Sequence changes in a minibinder directed at YbzH

The target is YbzH, a helix-turn-helix transcriptional regulator from Gammaproteobacteria. The site is a largely helical surface that extends to the C-terminus and is bordered by loops and a strand.

Target sequence: MGENSLAHNGLADGGVGGDEPSKTGRGEAFIVGRMMVDQLKALASDTRLQIMTWLREPDTQFPPQAHGDPVGIGVCVSHIQHKAGLSPSTASTHLAILQRAELVCATRIGKWTYYRRNEPAIEALLDDIRRMV

Starting binder, 83 residues: SSSSSSTISRILQIAENLLQPLFREANDADDDDDREEYRDLARDALRILFDFLARRLIGVDDVDPDAALEELIEKREEFERLQ

In silico complex, binder last:
């Protein structure tokens, strides 16, 4: 347990990644978890951040889908690909990166894959950052 | 690799490269005054990153990427001066 004094340590204690905080007993250390690092790396792309932004309003940002409610099931890969101006393989790579970071969820229906935001994970990421400021 | 991206990608690359060493100093610097300066700088860098990401991810997308980049570069320069 490192330093415990709130007056000496301030409120926004910090740490470097991992799950071994060694300095404070308050839980306000500067600790950057591996998930947060992976999520920030996944967002370090104009294209991927734009996809996340569009998926916030899937029923107004994308054309109507023949299958699947874009809000409940998600937006099909082809609509994301065309809006982003990407090849199919590049779009799939970007979406796989976001999915691996748990920022989006995929649902497969037949041969079509649909993506939607992982809202609980996005909220948790923002809450973690907010607690550190 | 990452430095070939747009302003947004640069923001996030600088933040990633800045935050871990900055947090290390904010926790571990020997001098109490230096450690508090590192902590203030860490909060500033996180605030810039939070404003940029939160506003874009939850629907308040007013943050100018160029301005956020300029602020992060200033925080990196401040970190370098404290070293």
């Amino acid at each position: 347990m490192g330093e415990n004094s709130l007056a000496h340590n301030g409120l926004a204690d910090g740490g470097v990644g991992g799950d071994e905080p060694s300095k404070t007993g308050r839980g306000e250390a500067f600790i950057v978890g591996r998930m947060m690092v992976d999520q920030l790396k996944a967002l370090a792309s104009d294209t991927r951040l734009q996809i996340m932004t569009w998926l916030r309003e899937p029923d107004t940002q994308f054309p109507p889908q023949a299958h699947g409610d874009p809000v409940g099931i998600g937006v099909c890969v082809s609509h994301i690909q065309h809006k982003a101006g990407l090849s199919p393989s590049t779009a799939s790579t970007h979406l796989a990166i976001l999915q691996r970071a748990e920022l989006v969820c995929a649902t497969r229906i037949g041969k079509w894959t649909y993506y939607r935001r992982n809202e609980p994970a996005i909220e948790a990421l923002l809450d973690d950052i907010r607690r550190m400021v | 690799s990452s430095s070939s991206s747009s302003t947004i990608s640069r923001i996030l690359q600088i933040a990633e490269n800045l935050l871990q060493p900055l947090f290390r100093e904010a926790n571990d610097a020997d001098d109490d005054d230096d450690r508090e300066e590192y902590r203030d700088l860490a909060r500033d860098a996180l605030r810039i990153l939070f404003d940029f990401l939160a506003r874009r991810l939850i629907g308040v997308d007013d943050v100018d990427p160029d301005a956020a980049l300029e602020e992060l570069i200033e925080k990196r320069e401040e970190f370098e001066r404290l070293q």

All structures and binding effects described here are computed, and none is measured. In the starting design, helix 1 of the binder runs past target D46, A44, K41, V32 and F30. Helix 2 follows the target's C-terminal segment from V133 back to I122, and binder L57 also reaches target L43 and M52. Each mutant is compared with the parent sequence, the best design up to that point, and its changes are carried forward only if it scores higher. Residues belong to the binder unless marked as the target's.

The mutant E16→R + L46→A scores above the starting design and becomes the parent sequence. In helix 1, R16 keeps the glutamate's contact with target K41 and adds target L40, while in helix 2 the smaller A46 still meets target M132. The binder shifts, bringing L19, N27 and L49 against target M132, A29 and I129, respectively, and parting A42 from target F30 and L57 from target L43. The gain cannot be assigned to either change alone.

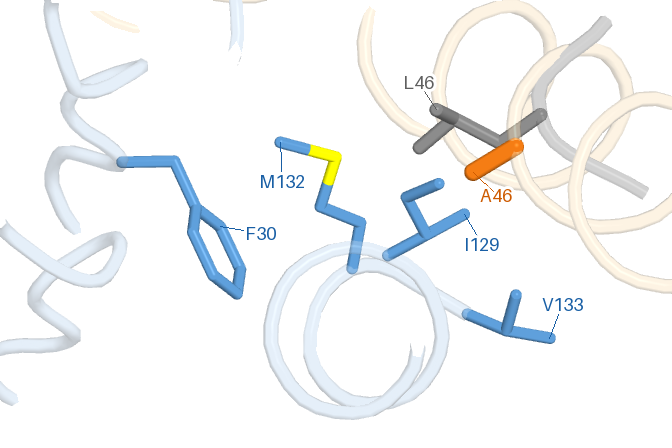
L46→A with target F30, I129, M132 and V133, showing the old side chain in gray, the new one in orange and target residues in blue. In every panel, a dashed line is a polar contact in that particular model; the text follows the consensus of the predictions, so the two can differ.

R16→L is predicted to boost binding and is carried forward. Leucine holds the contacts with target L40 and K41 and also reaches target V37. These residues, including the hydrocarbon stem of the lysine, form a nonpolar patch that probably suits leucine better than a positively charged side chain.

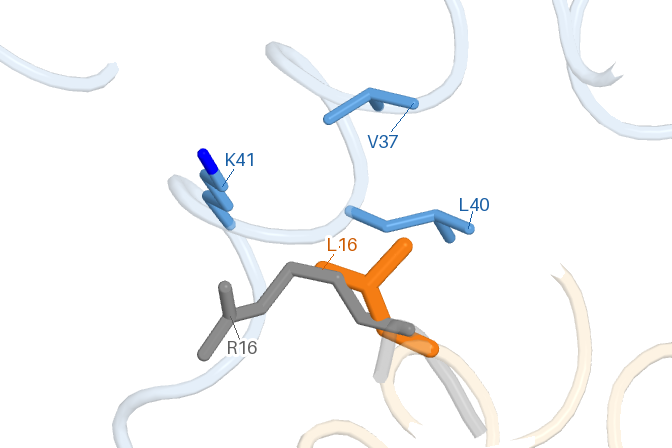
R16→L beside target V37, L40 and K41.

At the same position, L16→F scores below the parent sequence. Phenylalanine touches target V37, L40 and K41 just as leucine does, so the difference may lie in how well a rigid ring fits the patch.

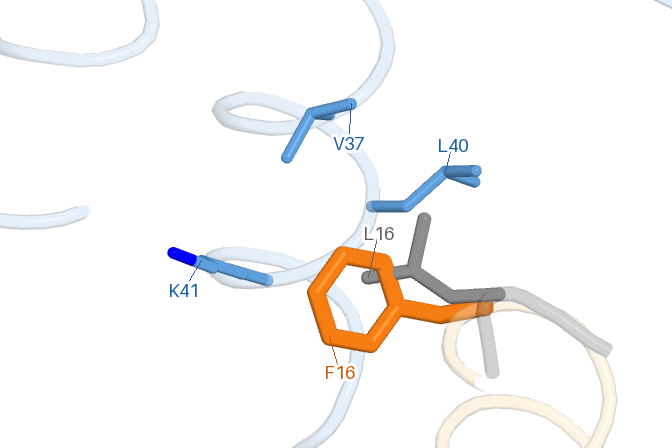
L16→F beside target V37, L40 and K41.

In helix 2, L49→F is predicted to diminish binding sharply. Leucine spans target L40 and I129, whereas phenylalanine retains only the former. Neighboring F50 picks up target M36, L40 and M132, but L12, L16 and A46 lose target L43, V37 and M132, respectively. The extra bulk appears to disturb the packing of both helices.

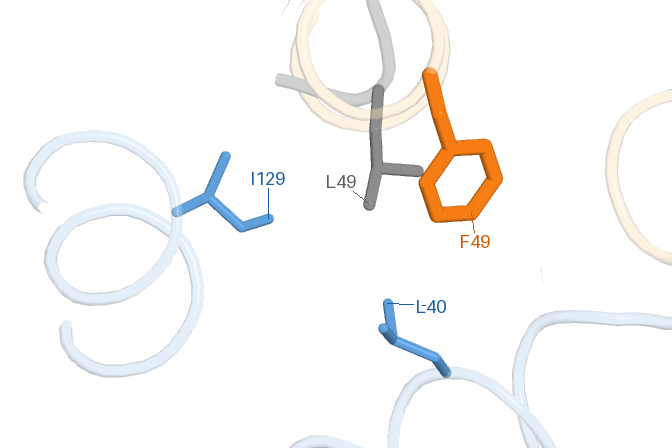
L49→F with target L40 and I129.

Q20→V, in helix 1, scores about level with the parent sequence and is not kept. Glutamine lies against target V32 and V37, and the shorter valine gives up the latter at no evident cost.

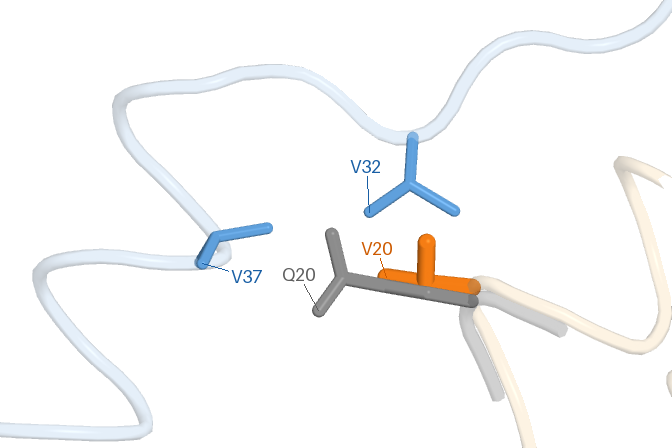
Q20→V near target V32 and V37.

The loop change D30→E leaves predicted binding essentially unchanged. Neither acidic side chain makes a lasting contact with the target, which is consistent with this result.

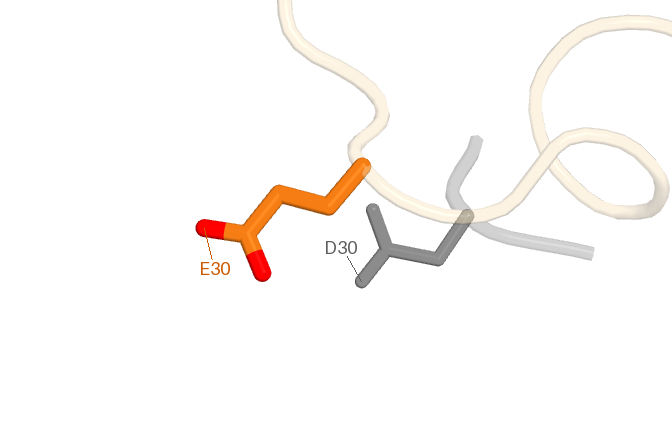
D30→E, with no target residue close enough to be drawn.

The mutant I8→P + F23→A + A42→F scores above the parent sequence and replaces it. In helix 1, I8 rests on target L49, whereas P8 only grazes target D46 and L49. F23 covers target F30, V32 and M132, of which A23 keeps just F30. From helix 2, where A42 has no persistent contact, F42 takes over that whole patch. A26 and N27 also gain target F30, while binder R56 loses target L49 and T53. In effect the aromatic ring moves between helices, perhaps to a better angle of approach, although the separate contributions are unresolved.

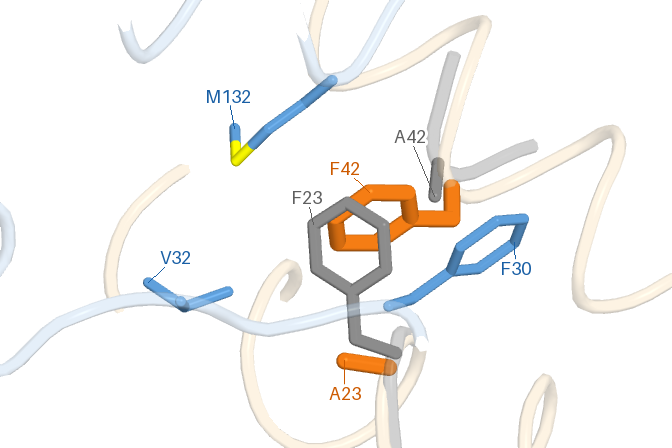
F23→A + A42→F around target F30, V32 and M132.

With A23→F + L49→F + L57→I, the design scores far below the parent sequence. In the parent, A23 touches target F30, L49 spans target L40 and I129, and L57 contacts target I122 and R117. The mutant cannot be placed reliably on the target, so its contacts are unknown. L49→F is harmful alone and may contribute here.

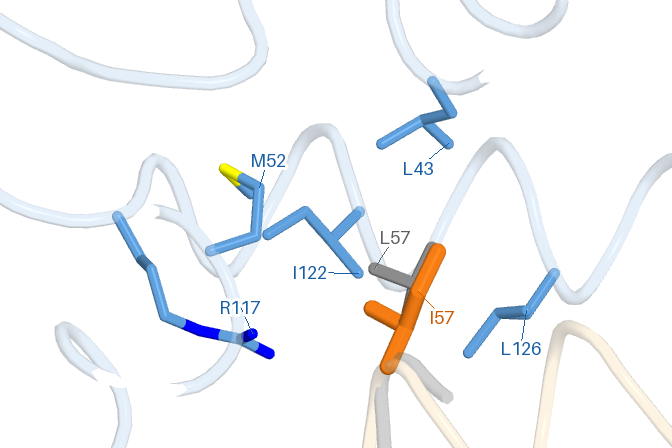
L57→I with target L43, M52, R117, I122 and L126.

S6→G, in the N-terminal loop, makes no appreciable difference to predicted binding. The serine side chain's hydrogen bond to target D46 disappears, but the backbone bond survives, suggesting that the hydroxyl is dispensable. Elsewhere, R35 meets the like-charged target R26, and N27 loses its packing against target F30.

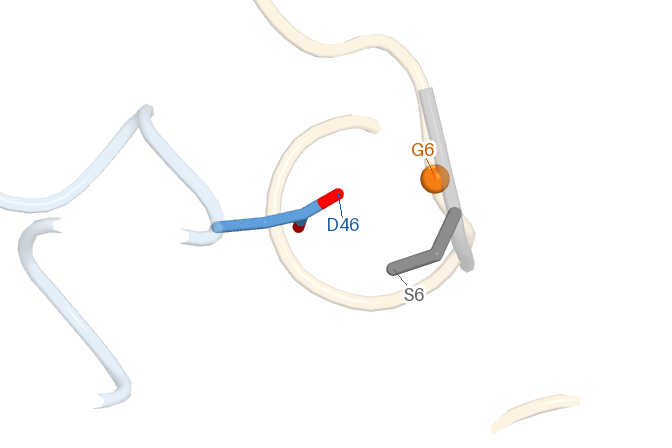
S6→G next to target D46.

L12→R, in helix 1, is predicted to diminish binding greatly. Leucine sits against target L40, L43 and A44. Arginine instead lies along target A44, S45 and D46, forming a salt bridge with the aspartate, and the binder shifts. S9 loses its contact with target S45 and its hydrogen bonds to target D46. New contacts from L19, Q20 and F42 to target L40, K41 and V37, respectively, apparently cannot make up for these bonds and the lost nonpolar packing.

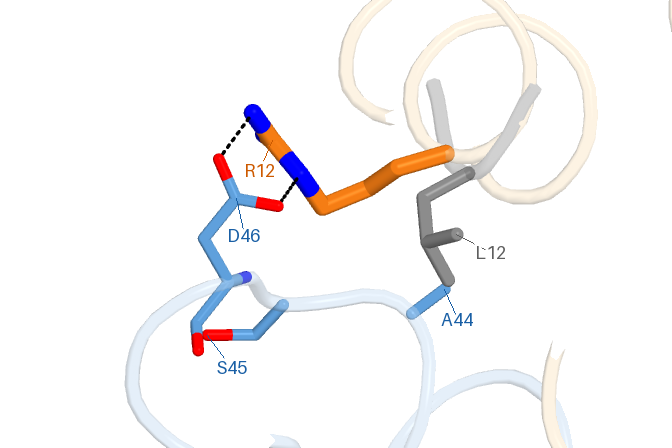
L12→R with target A44, S45 and D46, the old binder overlaid on the new pose.

At the end of helix 2 and in the following loop, I58→D + G59→E scores below the parent sequence. D58 keeps the isoleucine's contact with target L126 and forms a salt bridge with target R117. E59 pairs with target R56, which the glycine hardly reaches. However, D58 also lies near the acidic target E119. That repulsion, along with a charge placed against a leucine, may outweigh the new ion pairs.

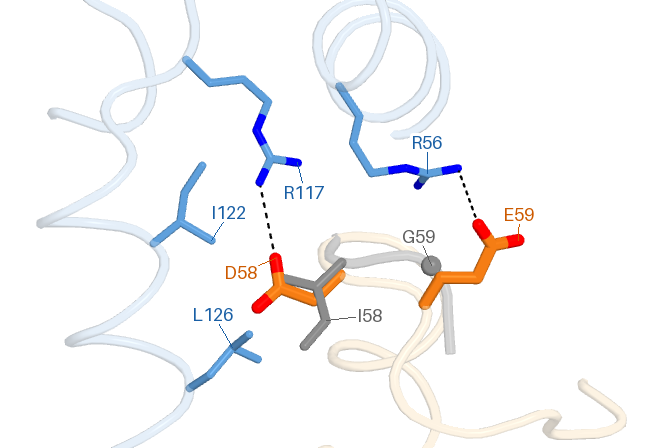
I58→D + G59→E among target R56, R117, I122 and L126.

R56→V, in helix 2 of the binder, is predicted to boost binding and joins the parent sequence. Old and new residues both make a backbone hydrogen bond to the target's own R56, so the contacts do not explain the gain. One possibility is that removing a positive charge near that arginine helps.

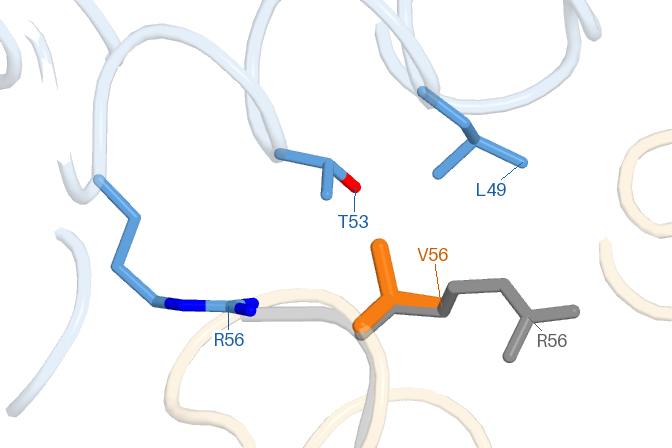
Binder R56→V with target L49, T53 and R56.

F50→H, also in helix 2, scores on a par with the parent sequence, which retains phenylalanine. Either ring lies against target L126, I129 and R130, suggesting that this position tolerates some polarity in a flat side chain. R39 gains a hydrogen bond to the backbone of target E28, and N27 no longer packs against target F30.

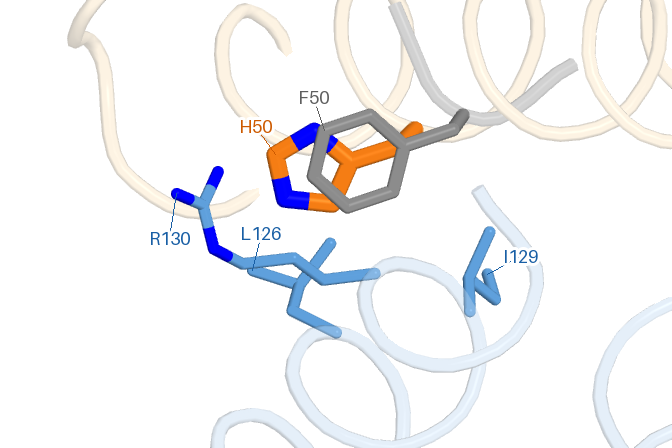
F50→H against target L126, I129 and R130.

Predicted binding holds steady with Q20→V + R39→Q. Position 20 still touches target V32, and position 39 in helix 2 still touches target F30. A26 loses target F30 and L57 loses target L43, without a clear penalty.

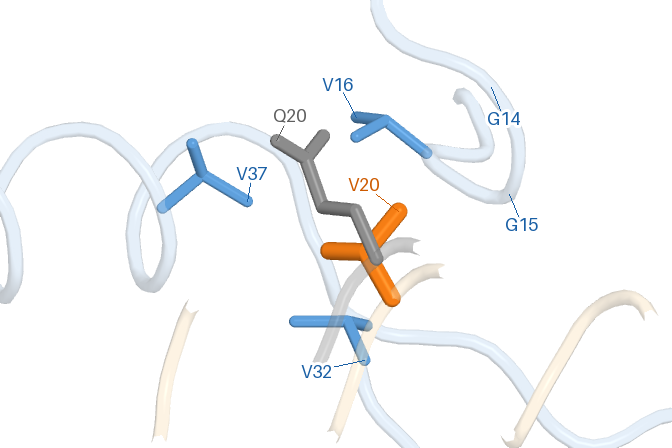
Q20→V with target G14, G15, V16, V32 and V37.

R39→Q alone scores about the same as the parent sequence. Glutamine preserves the contact with target F30, and the same contacts of A26 and L57 lapse. A positive charge therefore seems unnecessary here.

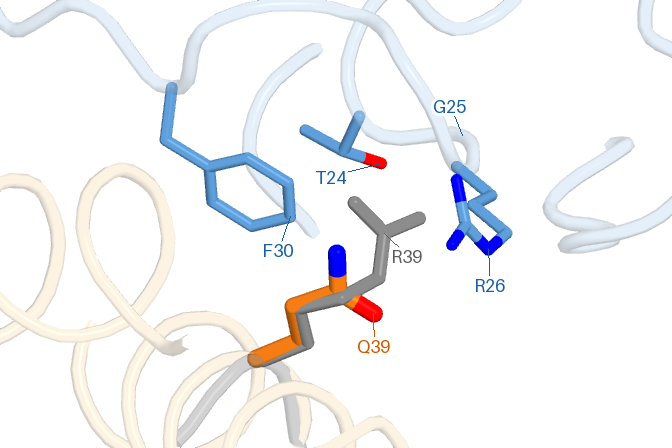
R39→Q with target T24, G25, R26 and F30, the old binder overlaid on the new pose.

L57→H, near the end of helix 2, is predicted to diminish binding. Leucine nestles among target L43, M52 and I122 and makes a backbone hydrogen bond to target R117. Histidine keeps that bond, adds hydrogen bonds to target R56 and R117, and touches target I122 and L126, but leaves target L43 and M52. Polar bonds appear to be a poor exchange for filling this nonpolar pocket.

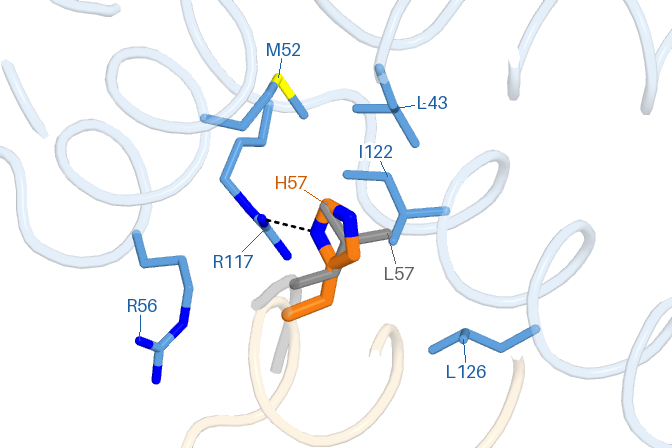
L57→H among target L43, M52, R56, R117, I122 and L126.

The mutant L16→F + F42→W + L57→W scores far below the parent sequence. F16 has the same partners as leucine, and W42 keeps target F30 and M132 but loses target V32. W57 adds target L103, L125 and L126 to the leucine's packing partners, yet the backbone bond to target R117 is lost. So are the bond from V56 to target R56 and the contact of I58 with target L126. The large rings may wedge the binder away from these anchors, although only L16→F has been shown to score lower on its own.

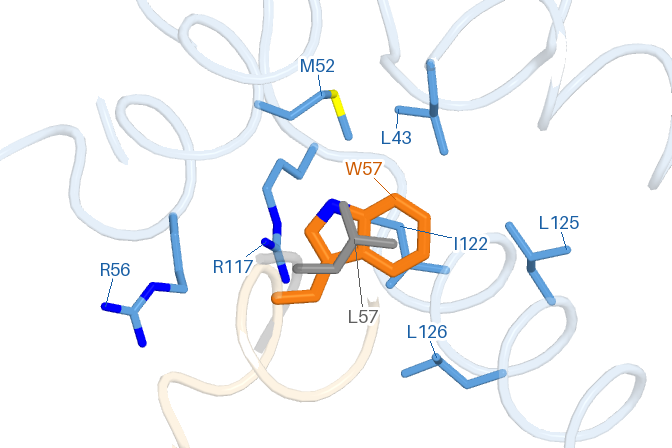
L57→W among target L43, M52, R56, R117, I122, L125 and L126.

The best design overall carries I8→P + E16→L + F23→A + A42→F + L46→A + R56→V. It scores far above the starting design, and its interface is predicted with confidence.

Final binder: SSSSSSTPSRILQIALNLLQPLAREANDADDDDDREEYRDLFRDAARILFDFLARVLIGVDDVDPDAALEELIEKREEFERLQ

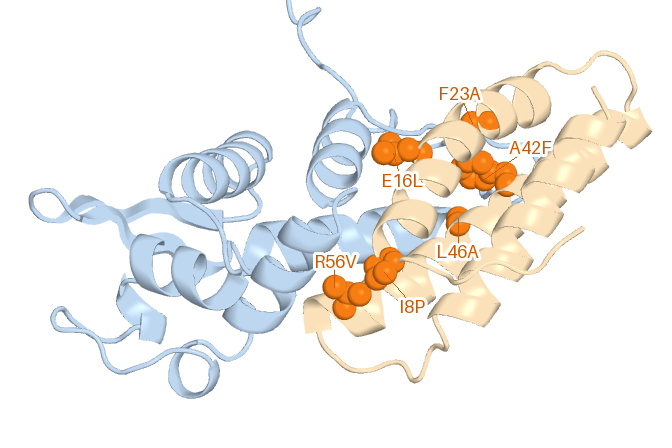
The final complex, with the target in pale blue, the binder in pale orange and the side chains that differ from the start as orange spheres.

For this target, the predictions favor a nonpolar face built around leucines: L12 and L16 against the stretch from target V37 to A44, L49 between target L40 and I129, and L57 among target L43, M52 and I122. An aromatic ring suits the patch of target F30, V32 and M132, with F42 alongside small A23 and A46 as the best combination tested. Either phenylalanine or histidine serves at position 50, and valine is preferred to arginine at 56. Hydrogen bonds secure the ends of the modelled interface, from S9 to target D46 and, through backbone bonds, from V56 and L57 to target R56 and R117. Positions 6, 20, 30 and 39 tolerate the changes tried. The predictions disfavor arginine at 12, phenylalanine at 16 or 49, histidine and possibly tryptophan at 57, and an acidic pair at 58 and 59, even where such changes add salt bridges or hydrogen bonds.